Fitting a minibinder to a Poribacteria transcriptional repressor

How does a small helical protein grip a surface made mostly of charged and polar groups? The site on this transcriptional repressor from a Poribacteria bacterium offers lysines, arginines, an aspartate, hydroxyl groups and exposed backbone, with little hydrophobic area to bury. Water already serves such groups well, so a binder must offer partners good enough to displace it.

The target sequence is: MKFEEFLRSRGYKVTSQRIAVFNEILSTDGHFEIEEIYRRLKRKGEDVSRATVYRTVKLMLEGGFIKEAATDEKHPHYERTSTGFHGHIVCRKCGKVIEFQVSEIEPLRKVELLQKELSERYGFQFLSCKFEIHGICEECRGKR

The starting binder, 68 residues long, is: SKKEKKEILKYLEDKANDKKDNIIGRKDDLKFNKGKDEEESKEILKSLKLNIIKFKIVTKLIKIVKKL

Structure prediction before any mutation:
Amino acid sequence: MKFEEFLRSRGYKVTSQRIAVFNEILSTDGHFEIEEIYRRLKRKGEDVSRATVYRTVKLMLEGGFIKEAATDEKHPHYERTSTGFHGHIVCRKCGKVIEFQVSEIEPLRKVELLQKELSERYGFQFLSCKFEIHGICEECRGKR
Amino acid sequence: SKKEKKEILKYLEDKANDKKDNIIGRKDDLKFNKGKDEEESKEILKSLKLNIIKFKIVTKLIKIVKKL
Repeated sequence: MKFEEFLRSRGYKVTSQRIAVFNEILSTDGHFEIEEIYRRLKRKGEDVSRATVYRTVKLMLEGGFIKEAATDEKHPHYERTSTGFHGHIVCRKCGKVIEFQVSEIEPLRKVELLQKELSERYGFQFLSCKFEIHGICEECRGKR
Repeated sequence: SKKEKKEILKYLEDKANDKKDNIIGRKDDLKFNKGKDEEESKEILKSLKLNIIKFKIVTKLIKIVKKL
């Protein structure tokens, strides 16, 4: 599920500040503290409140976009949910979303390997990839 | 055109929402920073005042565009 869709599903407005926090976290390799995200946004000239950063991290935890990292550090650390490459099946009628790991689907595993090759060839750091299938769920189709 | 007017209004409404959310967040920041870091409180207050001004400007622009 995209973060914007997640926000809307929980009754939140999609604001530039929340997206800036989300994008900063997505560009972060490994573990991070919440205050690190705030300081980086501030250094980049983003006018984002600390309250918004903390609130956005909480929402990302609830949505499964990040998880608390197991560390012995003094402050809580977080990291992106490591899926590498995962997909969504979206019902066009009710908006139901099923998340799946691309690596669990044999034909799609080759796409994951291609990401590594493309990153090396073009000098990009891979952050994420989107794979979406749109359809009508069983409930929206009816039992018959 | 009506289509262009609707697009401009959506853009302005999104900007108004951004400023409104920032104002709320900065008010919360001031509460949490009370009696702690004076320099940070000054920065938060500066941001809050600026966003209030920007919100007023955007809100006024929305009214003008609606009348076009």

All structures and outcomes here are computed predictions, and none has been measured in an experiment.

The binder's first helix runs past the target's Lys13 to Gln17 and on to Asp47 through Arg55, while its second helix reaches the target's Lys42, Asp47 and Arg50. Each step makes one mutation in the incumbent, the best binder so far, which at first is the starting design.

Q: Is Glu40→Arg worth making?

A: Probably not; binding is predicted to fall. Glu40, on the binder's second helix, forms a salt bridge with the target's Arg50. Arginine gives that up and places a positive charge near the target's Lys42. The binder's Asn22 and Arg26 gain contacts elsewhere, but these apparently cannot offset trading attraction for repulsion. Glu40 stays.

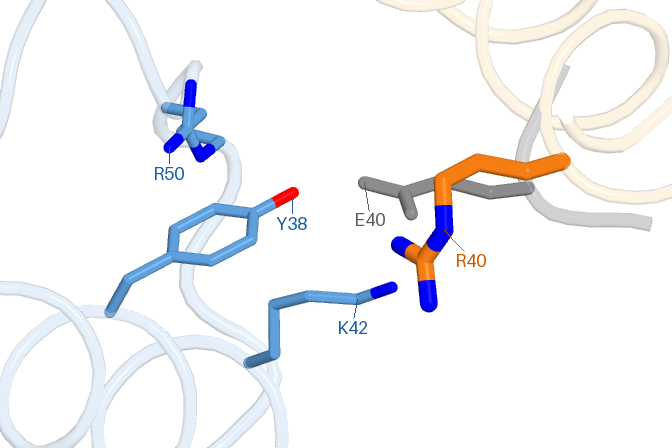
Glu40→Arg near the target's Tyr38, Lys42 and Arg50, with the old side chain gray, the new one orange and target residues blue. In every panel, a dashed line is a polar contact in that particular model; some don't hold up in repeat predictions, and the text doesn't count them.

Q: Should Asp18→Tyr be considered a downgrade from the incumbent?

A: Yes, a large predicted downgrade. Asp18, on the first helix, rests against the target's Thr15 and Ser16 and hydrogen bonds to Ser16's side chain and backbone, while its own backbone bonds to the target's Gln17. With tyrosine, no reliable complex emerges. A bulky ring probably cannot replace a compact carboxylate here, and the mutation is dropped.

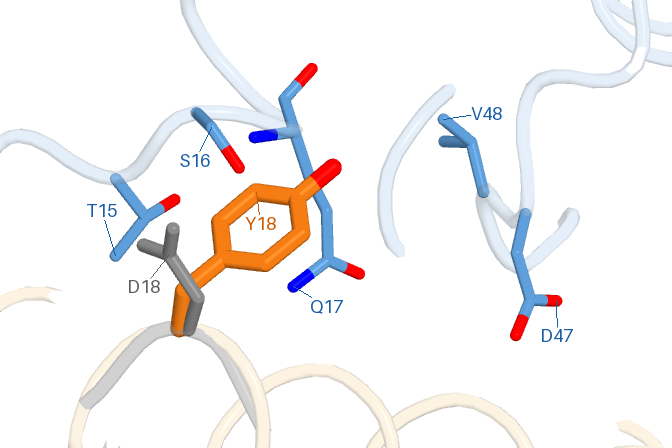
Asp18→Tyr laid onto the incumbent's pose, beside the target's Thr15, Ser16 and Gln17.

Q: Is Asp21→Glu an upgrade?

A: Yes, it is predicted to be an upgrade. Asp21, on the first helix, only leans on the target's Thr15. Glutamate keeps that contact, hydrogen bonds to Thr15, and lies against the target's Arg18 in a salt bridge. The binder's Asn22 also gains a bond to the target's Asp47. One extra methylene seems to bring the same charge within reach of its partners. This variant becomes the incumbent.

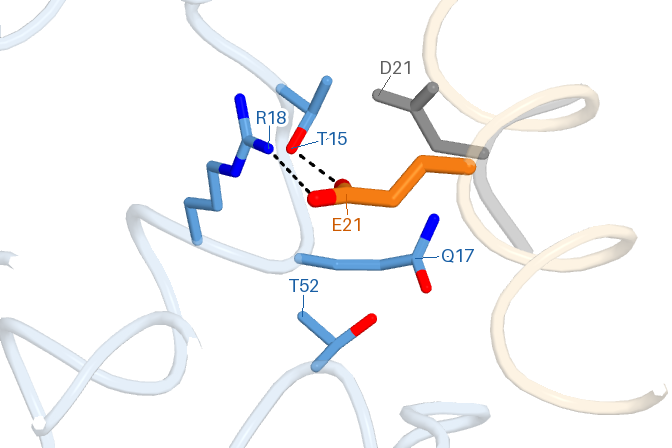
Asp21→Glu with the target's Thr15, Gln17, Arg18 and Thr52.

Q: Would the Asp18→Asn variant be expected to bind better or worse than the incumbent?

A: Worse; predicted binding drops. Asparagine preserves the hydrogen bonds to the target's Ser16 and Gln17, and the binder's Asn22 picks up Gln17, but position 18 loses its close fit against Thr15 and Ser16. Ser16 lies at the start of a target helix, where backbone NH groups tend to favor a negative charge, so a neutral amide is plausibly the weaker partner. Asp18 remains.

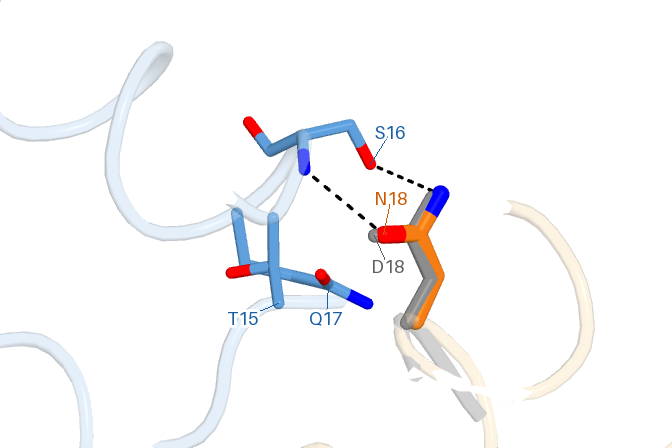
Asp18→Asn with the target's Thr15, Ser16 and Gln17.

Q: Does Asp18→Leu strengthen the binder's hold?

A: No, the predicted hold gets much weaker. Leucine branches much as aspartate does, but its side chain cannot accept hydrogen bonds from the target's Ser16, and the binder finds no convincing placement. Covering polar groups without satisfying them is a likely cost. The incumbent stands.

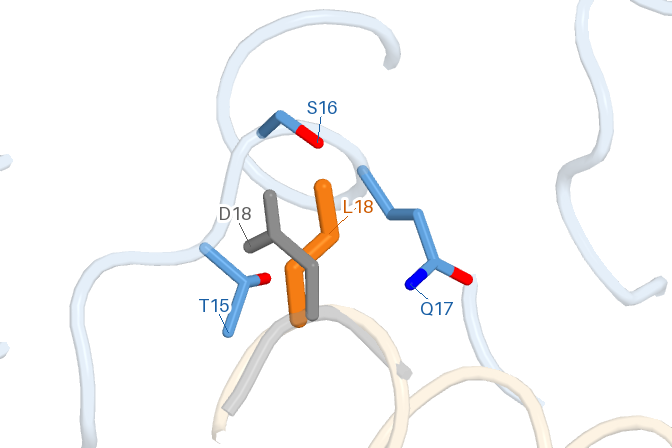
Asp18→Leu laid onto the incumbent's pose, next to the target's Thr15, Ser16 and Gln17.

Q: Does Asn51→Leu help or hurt?

A: It hurts badly in the prediction. Asn51, on the second helix, hydrogen bonds to the target's Asp47. Leucine has no donor to offer that carboxylate, and the modelled complex becomes uncertain. This suggests that Asp47 needs polar company, although one bond may not explain so large a loss. Asn51 is kept.

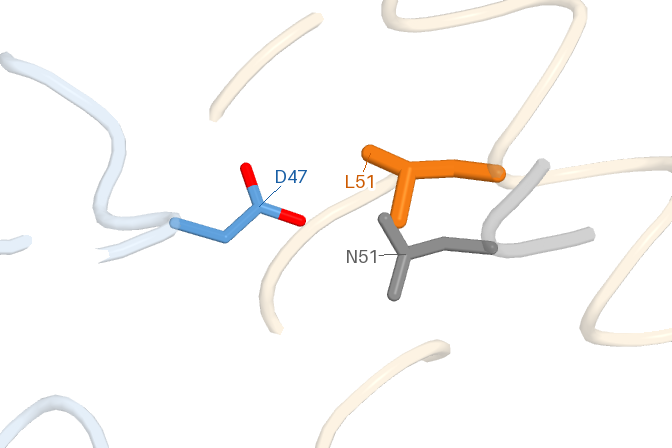
Asn51→Leu beside the target's Asp47.

Q: Is Gly25→Tyr worth making?

A: Probably not; binding is predicted to fall sharply. Gly25, on the first helix, just grazes the target's Ser49, Ala51 and Arg55. Such light contact could mean either a cavity to fill or a surface too close for a side chain. Tyrosine yields no dependable binding arrangement, which points to crowding. Glycine stays.

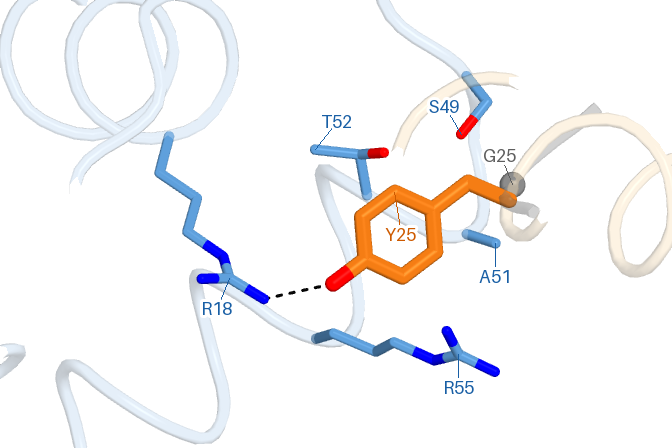
Gly25→Tyr among the target's Arg18, Ser49, Ala51, Thr52 and Arg55.

Q: Should Asn17→Asp count as a downgrade?

A: No, it is essentially a lateral move in the prediction. Asn17, on the first helix, lies against the target's Lys13, and aspartate does the same. A negative charge beside a lysine looks attractive, but no salt bridge appears, perhaps because water competes for both groups. The incumbent keeps Asn17.

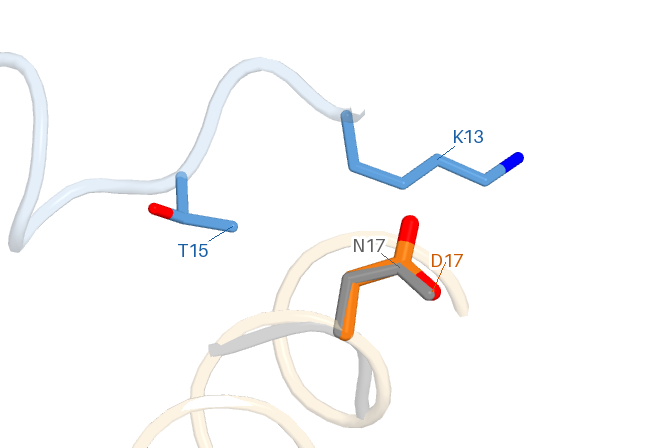
Asn17→Asp with the target's Lys13 and Thr15.

Q: Is Asn22→Asp an upgrade?

A: No, it is a severe predicted downgrade. Asn22, on the first helix, hydrogen bonds to both the side chain and the backbone of the target's Asp47. Aspartate removes the amide donor and sets one negative charge against another, which probably explains why the binder no longer docks convincingly. Asn22 is retained.

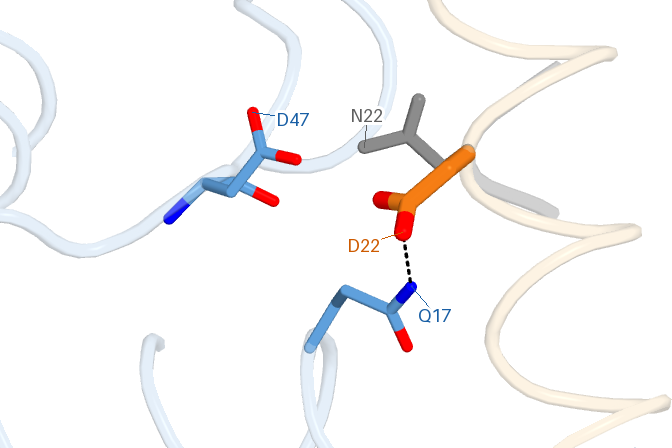
Asn22→Asp with the target's Gln17 and Asp47.

Q: Would the Asn17→Thr variant be expected to bind better or worse?

A: Neither; predicted binding is about the same. Threonine rests on the target's Lys13 as asparagine does. The binder's Glu21 and Asn22 gain bonds to the target's Gln17, while some contacts with its Thr15, Arg18 and Asp47 fade. Position 17 seems to accept various small polar residues, and the incumbent is unchanged.

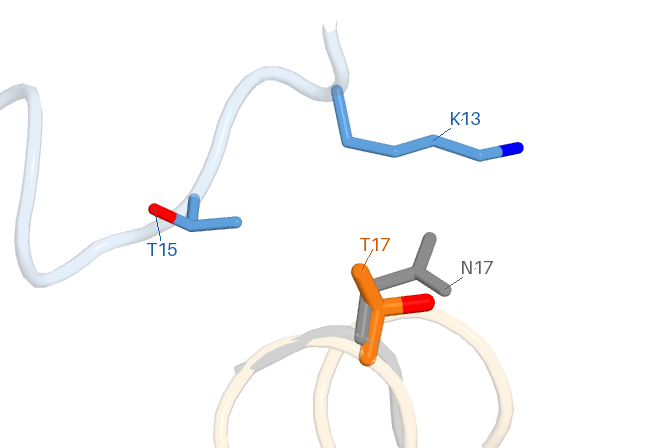
Asn17→Thr with the target's Lys13 and Thr15.

Q: Does Glu21→Asn strengthen the binder's hold?

A: No, modelled binding weakens greatly. Glu21 hydrogen bonds to the target's Thr15 and pairs with its Arg18. Asparagine is shorter and neutral, and it leaves the binder without a credible position. Since the equally short aspartate supports a complex, charge probably matters here as well as reach. Glu21 stays.

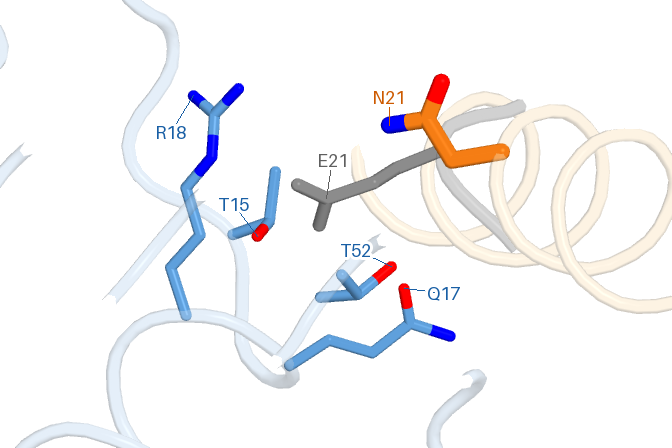
Glu21→Asn with the target's Thr15, Gln17, Arg18 and Thr52.

Q: Does Asp18→Glu help or hurt?

A: It is predicted to hurt a great deal. Glutamate keeps the charge and makes the same contacts with the target's Thr15, Ser16 and Gln17. The binder's Asn22 loses a bond to the target's Asp47, but that also happens harmlessly with Asn17→Thr, so the contacts do not explain the drop. The longer chain may have to strain to occupy aspartate's place. Asp18 is kept.

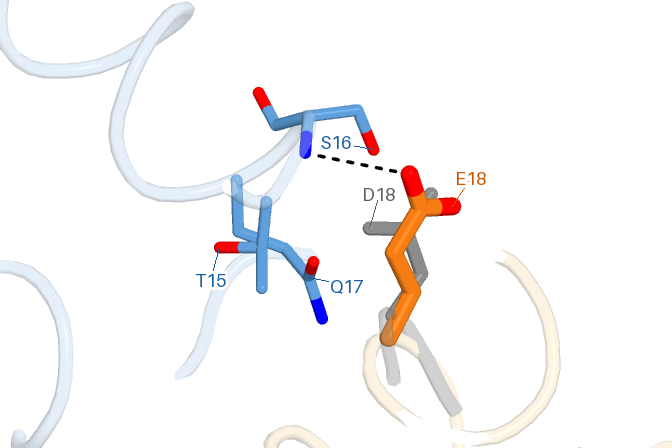
Asp18→Glu with the target's Thr15, Ser16 and Gln17.

Q: Is Asp29→Glu worth making?

A: Probably not; a steep fall in binding is predicted. Asp29, on the first helix, nestles against the target's Ser49 and Arg50 and hydrogen bonds to the backbone of Arg50 and Ala51, at the start of a target helix. Glutamate gives no trustworthy complex. Backbone donors cannot adjust as a flexible side chain can, so the added length probably misplaces the carboxylate. Asp29 remains.

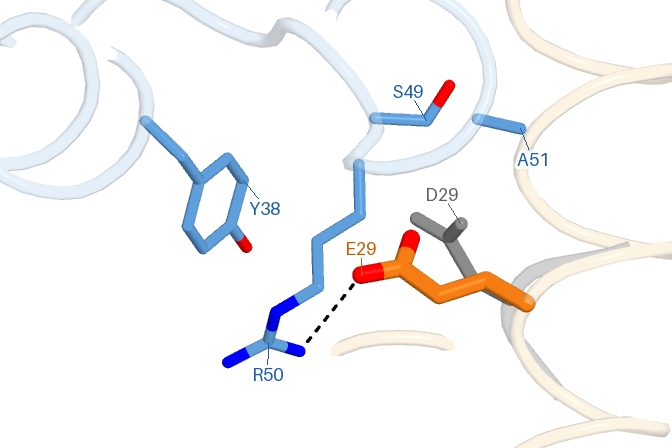
Asp29→Glu with the target's Tyr38, Ser49, Arg50 and Ala51.

Q: Should Gly25→His be considered a downgrade?

A: Yes, the predicted downgrade is large. Histidine is smaller than tyrosine and can hydrogen bond, but it still puts a ring where glycine skims the target's Ser49, Ala51 and Arg55. Again no clear binding mode emerges, consistent with a lack of room. The mutation is set aside.

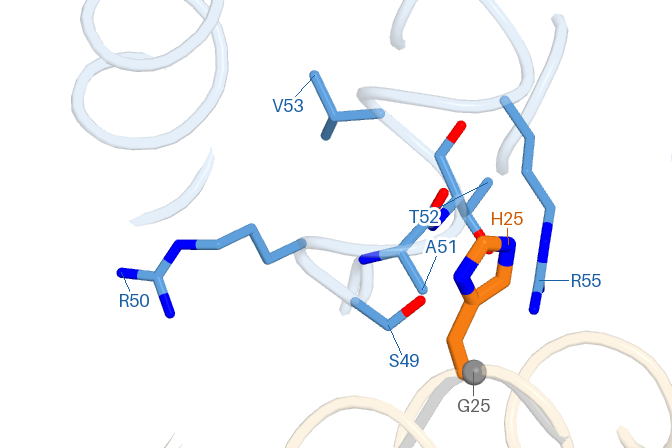
Gly25→His laid onto the incumbent's pose, near the target's Ser49, Ala51, Thr52 and Arg55.

Q: Is Glu43→Leu an upgrade?

A: No, it is predicted to be a sideways move. Glu43, on the second helix, forms a salt bridge with the target's Lys42, whereas leucine makes no lasting contact. The binder's Glu40 shifts from the target's Arg50 to its Lys42 and Tyr38, which may compensate. Glu43 looks dispensable, but with nothing gained it stays.

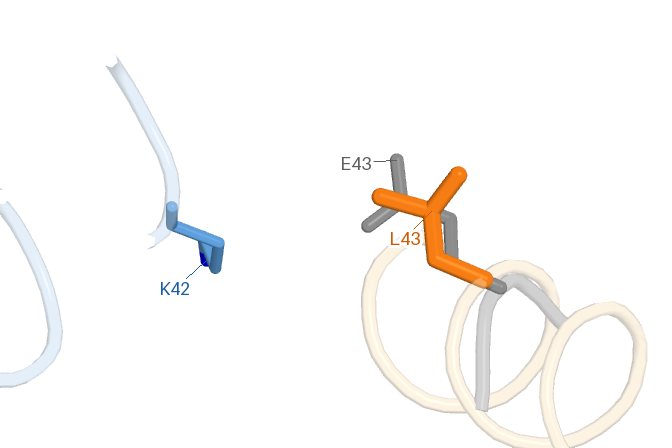
Glu43→Leu near the target's Lys42.

Q: Would the Arg26→Tyr variant be expected to bind better or worse?

A: Better; predicted binding improves. Arg26, on the first helix, forms a salt bridge with the target's Asp47 and touches its Ser49. Tyrosine lies against Val48 and Ser49 and hydrogen bonds to Lys42, Asp47 and the backbone of Val48. The binder's Asn22 gains a bond to the target's Gln17, while its Glu43 and Ser47 lose their links to the target's Lys42 and Asp47. A rigid ring with a hydroxyl that both donates and accepts seems to suit this mixed-charge patch better than a flexible cation. Tyr26 joins Glu21 in the new incumbent.

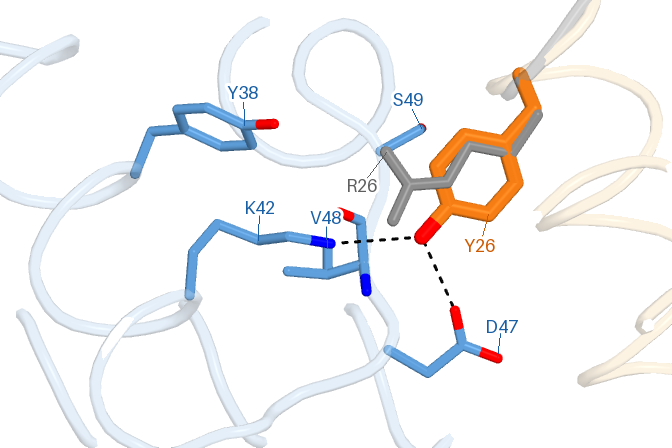
Arg26→Tyr with the target's Tyr38, Lys42, Asp47, Val48 and Ser49.

Q: Does Gly25→Ala strengthen the binder's hold?

A: No, predicted binding gets weaker. Alanine brushes the same target residues as glycine, plus Thr52. The binder's Lys19 gains a salt bridge to the target's Asp47, but its Asn17 slips off Lys13 and its Glu21 loses some contact with Thr15 and Arg18. Alanine usually stabilizes a helix, yet here even a methyl group appears to nudge that helix out of place. Gly25 is retained.

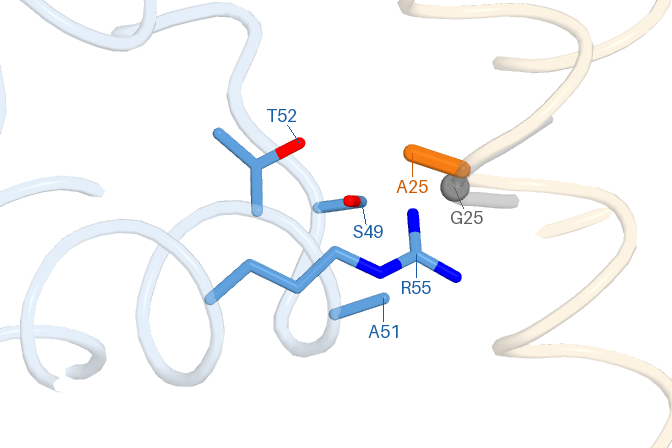
Gly25→Ala with the target's Ser49, Ala51, Thr52 and Arg55.

Q: Does Tyr26→Ser help or hurt?

A: It hurts heavily in the prediction. Serine keeps a hydroxyl but only grazes the target's Ser49, giving up the interactions with Lys42, Asp47 and Val48. New contacts between the binder's Glu21 and the target's Thr52 do not make up for this. Both arginine and tyrosine reach Asp47, which suggests that this position needs length. Tyr26 stays.

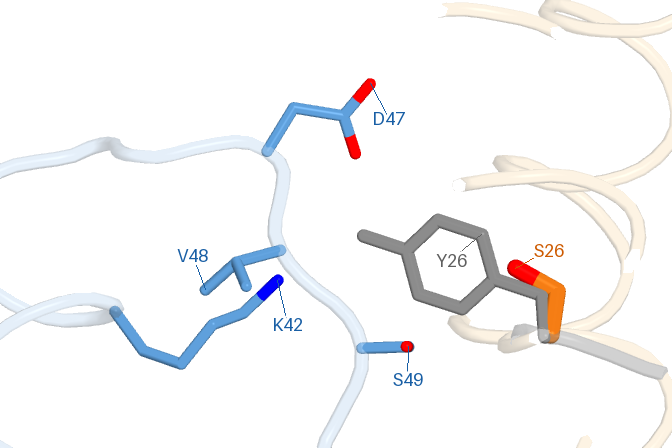
Tyr26→Ser with the target's Lys42, Asp47, Val48 and Ser49.

Q: Is Asp29→Leu worth making?

A: Probably not; binding is predicted to drop steeply. Leucine cannot accept the hydrogen bonds that Asp29 takes from the backbone of the target's Arg50 and Ala51, and the complex loses any well-defined arrangement. Taken with the glutamate result, this suggests a need for both polarity and short reach. The incumbent stands.

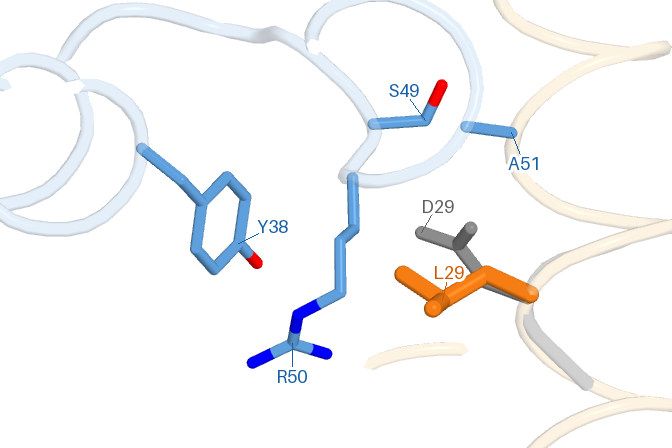
Asp29→Leu with the target's Tyr38, Ser49, Arg50 and Ala51.

The best design overall carries Asp21→Glu/Arg26→Tyr. It is predicted to bind far better than the starting design, with a confidently modelled interface.

Its sequence is: SKKEKKEILKYLEDKANDKKENIIGYKDDLKFNKGKDEEESKEILKSLKLNIIKFKIVTKLIKIVKKL

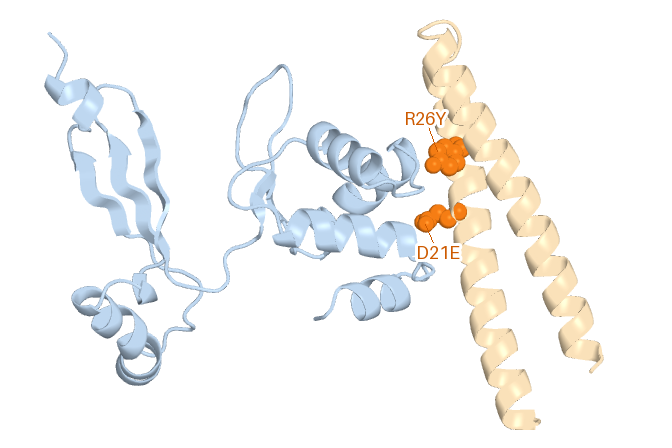
The whole final complex, with the target pale blue, the binder pale orange and the side chains that differ from the start shown as orange spheres.

The predictions favor a binder whose first helix carries most of the interface, with each side chain matched to its partner in length as well as chemistry. Short aspartates at binder positions 18 and 29 meet the starts of the target helices at Ser16 and Arg50. Position 21 does best with the longer glutamate, which reaches the target's Thr15 and Arg18, and position 26 with tyrosine, which links the target's Lys42, Asp47 and Val48. Glycine at 25 appears to let the surfaces sit close. The binder's Asn22 and Asn51 supply neutral hydrogen bond partners for the target's Asp47, and its Glu40 complements the target's Arg50. The binder's Asp28 pairs with the target's Arg55 but remains untested, while positions 17 and 43 tolerate the changes tried.

The same predictions argue against adding a side chain at binder position 25, lengthening or neutralizing the aspartates at 18 and 29, removing the charge at 21, shrinking the residue at 26, putting leucine in place of the hydrogen bond partner at 51, and bringing like charges up to the target's Asp47 or Lys42.